Mutational analysis of a minibinder against a Cyclobacterium lipocalin-like domain-containing protein

Target sequence: MKTSLYSIFLLALLLTGSCTSDADSEKPVLVLANTEWELLEATLIGRGTVEVPGSSTRVPVNIDGVGQDYDMSLTFSDGDQLVAATGRFVFDVSVSALGVPLQSERIPVQGVEIFSGNWELLGDELVITDNEEVVRLDIVDNSETMLKLNGAIDASDFESLQEEGLTVSESSIEIVLVK

Starting binder, 69 residues: SEEELGKFFQEKIKSEDPEDLEEFLEEMEEELEEYFEENGLGEVTEEEREEFQYIVKQGRKLYKKKKNQ

Predicted structure:
């Protein structure tokens, strides 16, 4: 039996945070062309493991990112289907086990590095392509003035945390844009 | 509850004058063993003890780093 300390706490956390968000399929028509949106909120939720130095033991961890210092705008154009982002925000990322933070890092995020390229709406997805990189974001909710997006990401892109033995098994980002 | 145990660990990691790490670790391990007993989870394994010790040591290291800037 591979019962571990963390199975207990992870199950409890899932139960307390298992409120199902009902992003029902009925959404207003989303019009992005020739619009400008401001980043209001960004959060990251993930799971992984970290290696205990000098041991074959790995510790399960939660990865939590909270955006701060928001100053980012996204402009979607129609003719050439380009999204251009200006500005930045900061992700305050924490890796924790049993509610105890083990590692943390403040990561500046430049909009031009993530949200620039050709945009497309494919069903319920916003797809942004920049050369070889493709960012896929589910449209979770929208109104005339709000757009909530969610996409899977690889938290191992956080190099300093990765250098301390972090292995990400699952992570996602949620973004709220307003105009 | 699990939430209460997590809060206990966090408060102990942040205590102002933890000068004896070994005694501190013993105290935290006793709470873990008590939790296992109360919930019928068996004895704490060596792997679980190593995981726990790492969590406590690393959590305190990060806390002291932030406190000292």
């Amino acid at each position: 039996m591979k019962t571990s300390l963390y199975s207990i706490f992870l199950l409890a956390l899932l139960l307390t945070g298992s409120c199902t968000s009902d992003a029902d399929s009925e959404k207003p028509v989303l019009v992005l062309a020739n619009t400008e949106w401001e980043l209001l909120e960004a959060t990251l939720i993930g799971r992984g493991t970290v290696e205990v130095p000098g041991s074959s033991t790995r510790v399960p961890v939660n990865i939590d990112g909270v955006g701060q210092d928001y100053d980012m705008s996204l402009t979607f154009s129609d003719g050439d289907q380009l999204v251009a982002a200006t500005g930045r925000f900061v992700f305050d990322v924490s890796v924790s086990a049993l509610g105890v933070p083990l590692q943390s890092e403040r990561i500046p995020v430049q909009g031009v590095e993530i949200f620039s390229g050709n945009w497309e709406l494919l069903g319920d997805e916003l797809v942004i392509t920049d050369n070889e990189e493709v960012v896929r974001l589910d449209i979770v909710d929208n109104s005339e003035t709000m757009l909530k997006l969610n996409g899977a990401i690889d938290a191992s892109d956080f190099e300093s945390l990765q250098e301390e033995g972090l292995t990400v098994s699952e992570s996602s980002i949620e973004i709220v844009l307003v105009k | 509850s699990e939430e209460e145990l997590g809060k206990f660990f966090q408060e102990k990691i942040k205590s102002e004058d933890p000068e004896d790490l070994e005694e501190f670790l013993e105290e935290m391990e006793e709470e873990l063993e008590e939790y296992f007993e109360e919930n019928g989870l068996g004895e704490v394994t060596e792997e679980e003890r190593e995981e726990f010790q790492y969590i406590v040591k690393q959590g305190r290291k990060l806390y002291k780093k932030k406190k000292n800037q």

The site comprised two largely hydrophobic stretches of target strand and loop, Val50 to Pro60 and Ala97 to Ser104. The starting binder met them with helices 1 and 3 and also touched the target's N-terminal segment. All structures and outcomes reflect a computational view of the interface, and none was measured in a laboratory. Each trial mutated the best binder so far, termed the parent, and was compared with it.

Trial 1. For Glu51Met, the prediction was a large rise in binding. In helix 3, the glutamate had lain against target Tyr6, Thr57 and Val59, and methionine retained Thr57 and Val59. Binder Glu50 gained packing against target Thr57, while binder Ile55 lost target Leu102. A flexible, uncharged side chain probably suited the surface around Val59 better than a carboxylate, which is costly to remove from water. This variant became the parent.

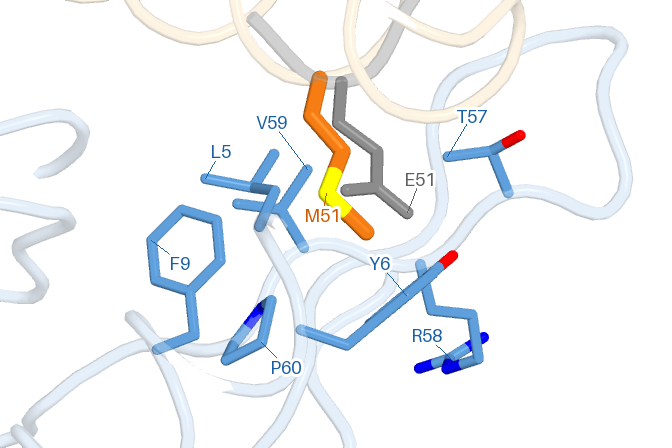
Glu51Met near target Tyr6, Thr57 and Val59, with the old side chain in gray, the new one in orange and target residues in blue. In every panel, a dashed line is a polar contact in that particular model; only those that persist from model to model count as bonds in the text.

Trial 2. Glu48Tyr was read as a probable large loss of affinity. Neither residue at this helix 3 position made steady contact with the target, and the only new contact was between binder Phe9 and target Val100. The contacts did not explain the loss. The parent was kept.

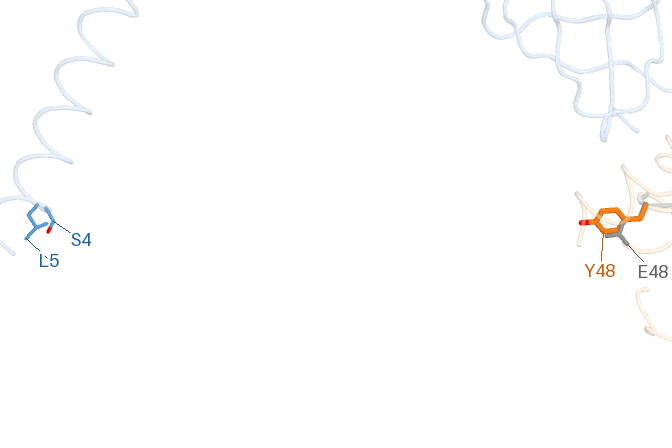
Glu48Tyr, shown with target Ser4 and Leu5.

Trial 3. The modelled effect of Tyr54Phe was to leave binding about as it was. Both rings, projecting from helix 3, rested on target Val50, Val52, Pro53 and Val59, suggesting that the hydroxyl added little on this nonpolar patch. Binder Lys66 gained a hydrogen bond to target Ser104, and binder Glu50 lost its packing against target Thr57. Tyrosine was retained.

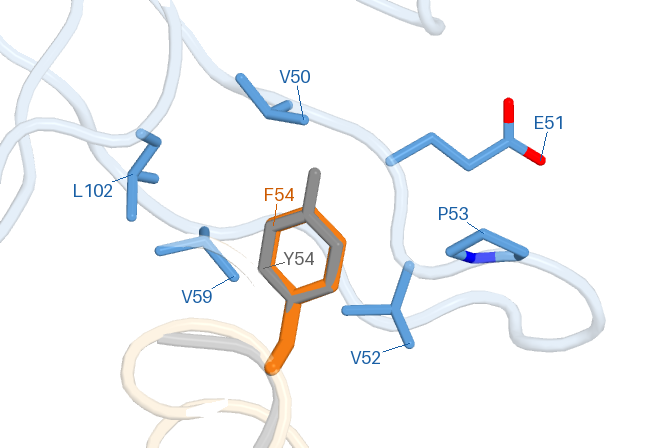
Tyr54Phe, shown with target Val50, Val52, Pro53 and Val59.

Trial 4. Glu48Tyr+Gly59Ile was predicted to leave the binder holding the target far less tightly. Gly59, in helix 3, had only grazed target Val100, Pro101 and Leu102, and the variant could not be placed reliably on the target. Isoleucine may have crowded that strand, but Glu48Tyr had been very unfavorable alone, so the effect of Gly59Ile could not be separated. Neither mutation was kept.

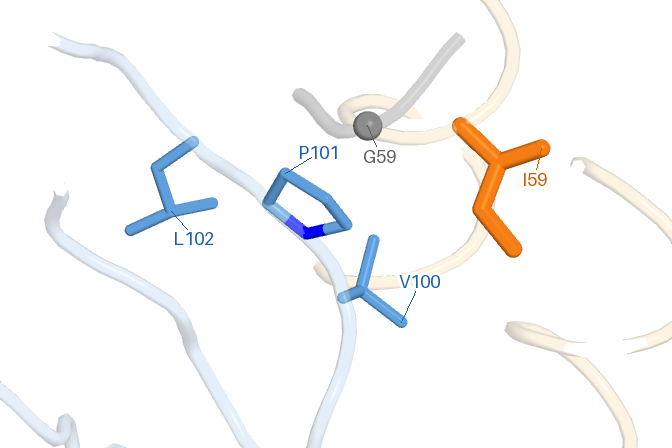
Gly59Ile, shown with target Val100, Pro101 and Leu102.

Trial 5. The Glu2Val+Glu47Val+Glu50Asp+Tyr54Leu mutant was expected to bind far less avidly than the parent. Binder Glu2 and Glu47 had only brushed target Leu98 and Thr57, respectively, whereas Glu50 had hydrogen-bonded to target Ser55 and Thr57 and Tyr54 had covered the patch around target Val52. No dependable bound arrangement emerged. Loss of the ring was a plausible cause, but no mutation was isolated here, and the parent stood.

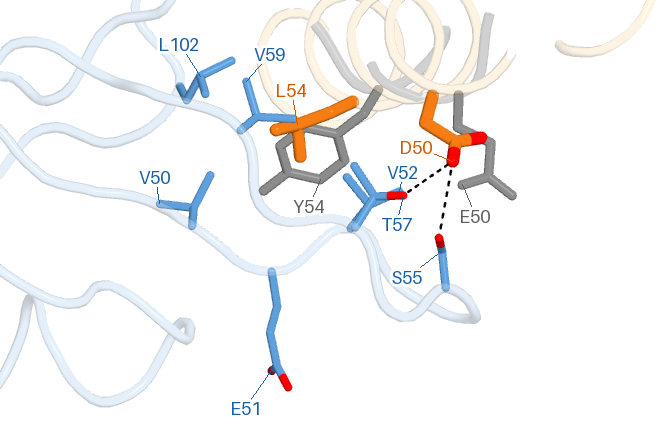
Tyr54Leu and Glu50Asp, shown with target Val50, Val52, Ser55, Thr57 and Val59.

Trial 6. With Glu50Asp alone, computed affinity was essentially flat. Like glutamate, the shorter aspartate reached from helix 3 to hydrogen-bond with target Ser55 and Thr57 and lay against Thr57. These loop residues apparently accepted a carboxylate at either length, making this mutation an unlikely sole cause of the loss in trial 5. Glutamate was retained.

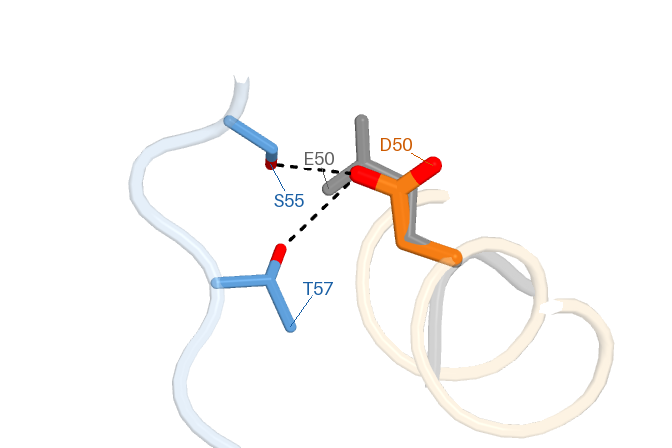
Glu50Asp, shown with target Ser55 and Thr57.

Trial 7. The prediction for Gln10Asn was little change in binding. Glutamine, in helix 1, had rested against target Gly99. Asparagine instead hydrogen-bonded to the Gly99 backbone and touched target Val100. Either amide seemed able to fit beside this turn, and the parent was unchanged.

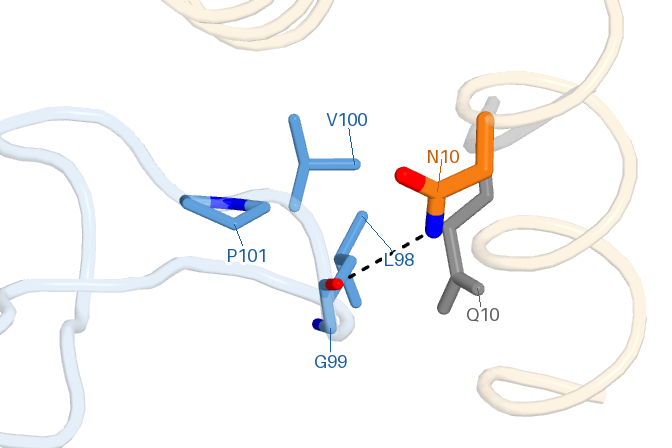
Gln10Asn, shown with target Leu98, Gly99, Val100 and Pro101.

Trial 8. Met51Trp was judged a probable loss of affinity. Methionine had contacted target Thr57 and Val59. Tryptophan kept Val59, reached Pro60 and hydrogen-bonded to the backbone of target Arg58, but gave up Thr57. Despite the new contacts, the rigid, bulky ring probably fitted less well than the adaptable methionine, which was kept.

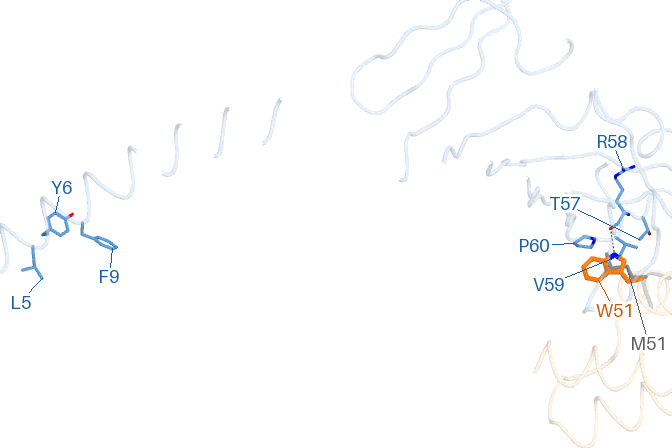
Met51Trp, shown with target Thr57, Arg58, Val59 and Pro60.

Trial 9. The predicted effect of Glu2Phe+Glu50Gln+Gln58Val+Lys66Leu was to weaken binding. Binder Gln50 preserved the hydrogen bonds to target Ser55 and Thr57, and Val58 still met target Leu102. Phe2 and Leu66 lost the faint contacts their predecessors had made with target Leu98 and Ser104, respectively. The binder also shifted on the target. These changes did not single out a cause, and the set was discarded.

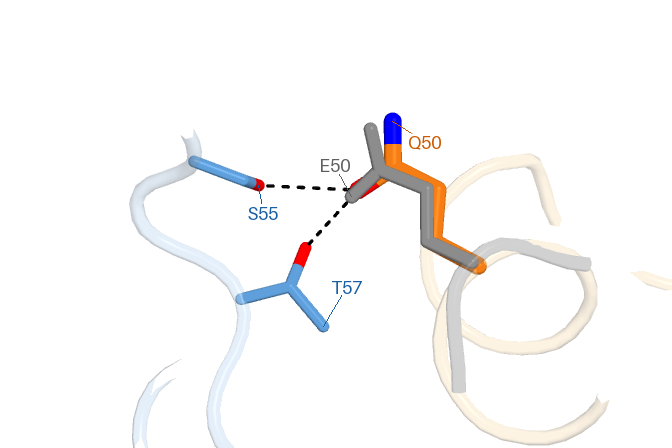
Glu50Gln, shown with target Ser55 and Thr57.

Trial 10. Ile13Gln+Glu48Trp+Glu50Lys+Leu62Arg left the binder gripping the target far less tightly in the model, which gave no trustworthy placement. Binder Ile13 had contacted target Val100, and Leu62 had lain along target Pro101, Leu102 and Gln103; both became polar. The charge that faced target Ser55 and Thr57 was reversed, and position 48, previously without steady contact, again became aromatic. Any of these could have contributed, and none was carried forward.

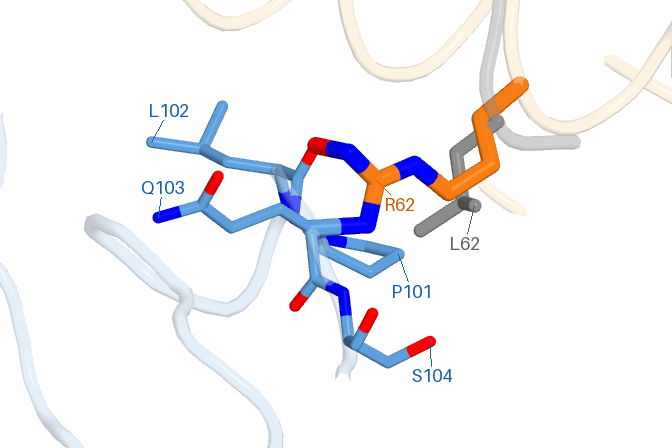
Leu62Arg, shown with target Pro101, Leu102, Gln103 and Ser104.

Trial 11. The Phe9Ile+Gln58Lys mutant was expected to bind more avidly than the parent. In helix 1, phenylalanine had contacted target Leu98, whereas isoleucine met target Val100, which binder Gln10 now also touched. In helix 3, lysine lay against target Leu102 as glutamine had, and binder Lys66 gained a hydrogen bond to target Ser104. Closer packing around Val100 or lysine's long aliphatic stem may have helped, but neither mutation was tested alone. Both entered the parent.

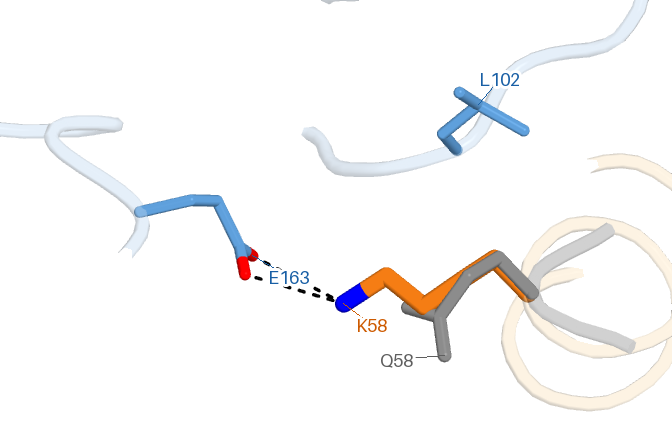
Gln58Lys, shown with target Leu102 and Glu163.

Trial 12. With Phe52Tyr+Leu62Phe+Tyr63His+Lys64Gln, all in helix 3, computed affinity went up. Binder Tyr52 reached target Leu98, where phenylalanine had made no steady contact. Phe62 kept leucine's contacts with target Pro101, Leu102 and Gln103 and extended to Ser104. Positions 63 and 64 had no steady contact before or after. Binder Glu50 moved its packing from target Thr57 to Val52, and binder Lys66 lost its hydrogen bond. Broader coverage by the new rings at 52 and 62 was a plausible but unisolated explanation. All four mutations were carried forward.

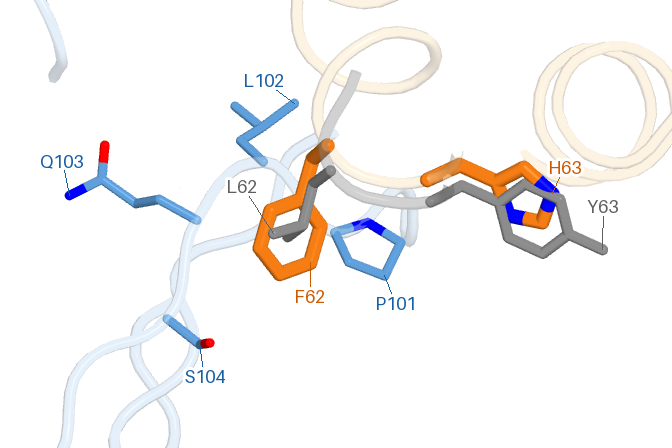
Leu62Phe and Tyr63His, shown with target Pro101, Leu102, Gln103 and Ser104.

Trial 13. For Glu50Gln+Tyr54Ile, the prediction was a fall in binding. Binder Gln50 touched target Thr57 but lost the Val52 contact and the hydrogen bonds to Ser55 and Thr57. Ile54 kept target Val52 and Val59 and added Thr57, but no longer reached Val50 or Pro53. Helix 1 gained packing on target Leu98 while losing its backbone hydrogen bond there and contacts at Gly99 and Val100. Because glutamine had kept the loop hydrogen bonds in trial 9, their loss here may have depended on the accompanying changes. The parent was retained.

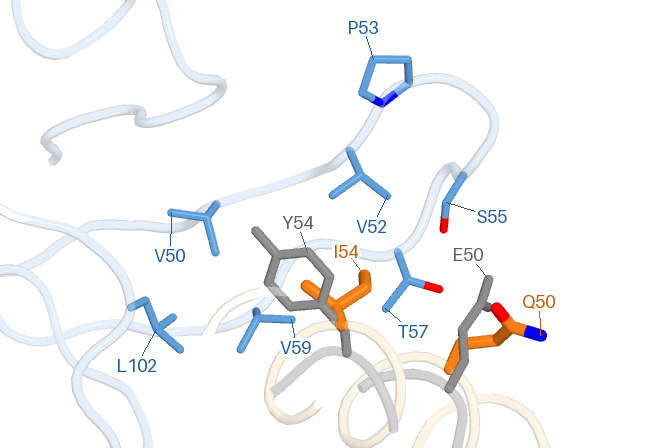
Tyr54Ile and Glu50Gln, shown with target Val50, Val52, Pro53, Ser55, Thr57 and Val59.

Trial 14. Leu5Trp+Glu50Ser was read as a probable large loss of affinity. In helix 1, tryptophan only skimmed target Leu98, as leucine had. Binder Ser50 touched target Thr57 but lost Val52 and the hydrogen bonds to Ser55 and Thr57, perhaps because it was too short. Binder Gln10 moved its hydrogen bond from the target Leu98 backbone to that of Gly99, and binder Ile13 left target Val100. Either mutation could have been responsible, and neither was kept.

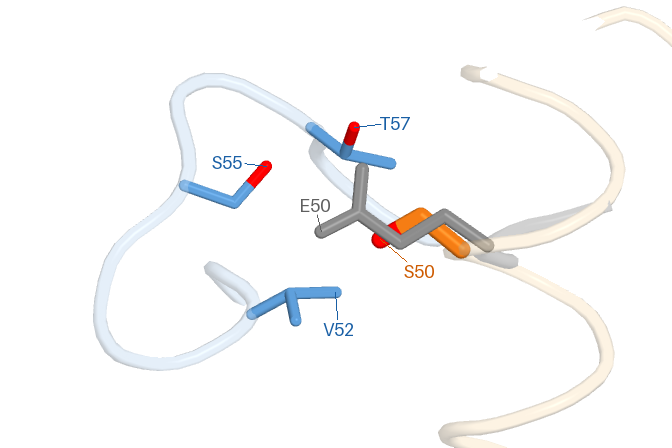
Glu50Ser, shown with target Val52, Ser55 and Thr57.

Trial 15. The modelled effect of Ile55Glu was to weaken binding sharply. Isoleucine, in helix 3, had bridged the two target stretches by contacting Val59, Ala97, Leu98 and Val100. With glutamate, no reliable complex was obtained, probably because a charge could not be accommodated among these nonpolar side chains. Isoleucine was retained.

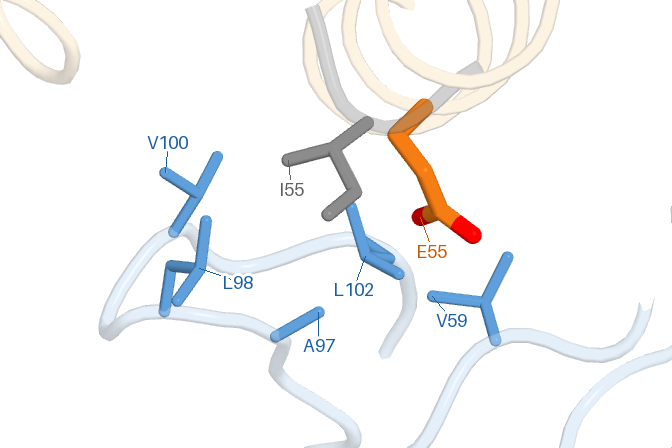
Ile55Glu, with the variant laid onto the parent's pose, shown with target Val59, Ala97, Leu98, Val100 and Leu102.

Trial 16. Leu5Met+Glu47Ile+Met51Phe+Gly59Ala was predicted to leave the binder attached far less tightly. Binder Phe51 added target Pro60 and Leu98 to methionine's Val59 contact, but Ile47 only grazed target Thr57, against which glutamate had packed. Binder positions 5 and 59 remained marginal. Binder Glu50 lost target Val52, and binder Ile55 lost target Val100. A ring at 51 may have displaced its neighbors, consistent with the loss seen for tryptophan, although it was not isolated. The parent stood.

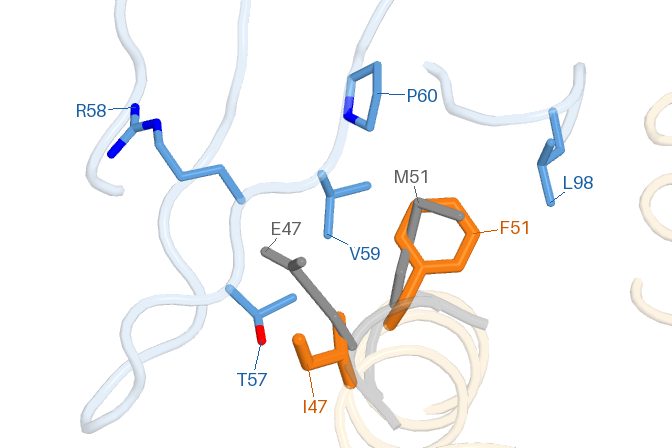
Met51Phe and Glu47Ile, shown with target Thr57, Val59, Pro60 and Leu98.

Trial 17. The Ile55Leu mutant was expected to bind less avidly than the parent. Leucine kept target Ala97, Leu98 and Val100 but exchanged Val59 for Leu102, and binder Glu50 lost target Val52. Hydrophobicity alone thus seemed insufficient; isoleucine's branching near the backbone probably spanned the two stretches better. The mutation was not adopted.

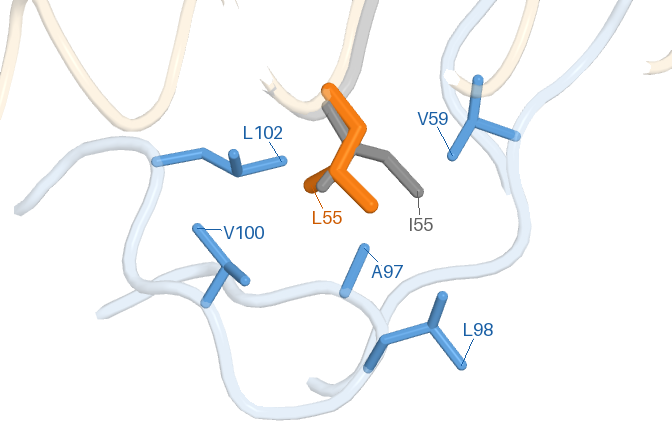
Ile55Leu, shown with target Val59, Ala97, Leu98, Val100 and Leu102.

The best design overall came from trial 12 and carried Phe9Ile+Glu51Met+Phe52Tyr+Gln58Lys+Leu62Phe+Tyr63His+Lys64Gln. Its interface was modelled with confidence, and it was predicted to bind far better than the starting binder.

Final sequence: SEEELGKFIQEKIKSEDPEDLEEFLEEMEEELEEYFEENGLGEVTEEEREMYQYIVKKGRKFHQKKKNQ

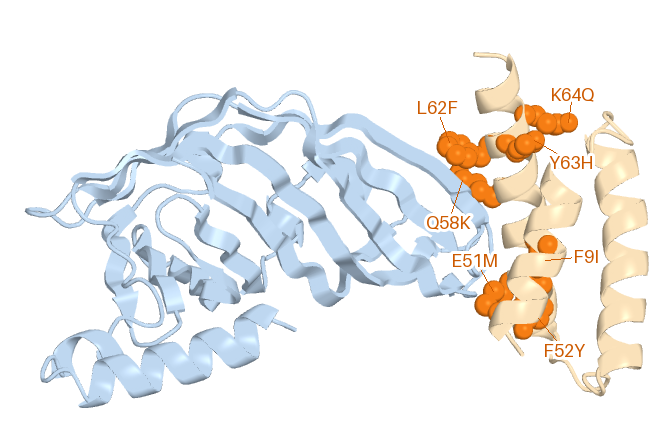
The whole final complex, with the target in pale blue, the binder in pale orange and side chains that differ from the start as orange spheres.

Overall, the predictions favored a closely fitted hydrophobic face on helix 3. Single mutations supported isoleucine at binder position 55, between target Val59 and Ala97 to Val100; methionine at 51, against target Val59; and tyrosine or phenylalanine at 54, over target Val50, Val52 and Pro53. At the polar edge, glutamate or aspartate at 50 served target Ser55 and Thr57, and either glutamine or asparagine at 10 fitted the turn at target Gly99. Binder Ile9, Tyr52, Lys58 and Phe62, which lined target Leu98 to Ser104, were favored only in combinations, and binder Ile13 completed the packing around target Val100.

The predictions disfavored glutamate or tryptophan at binder position 51, glutamate or even leucine at 55, and, for reasons the contacts left unclear, tyrosine at 48. Variants that removed the ring at 54 or the carboxylate at 50, or that enlarged Gly59, also fared worse, although always alongside other mutations.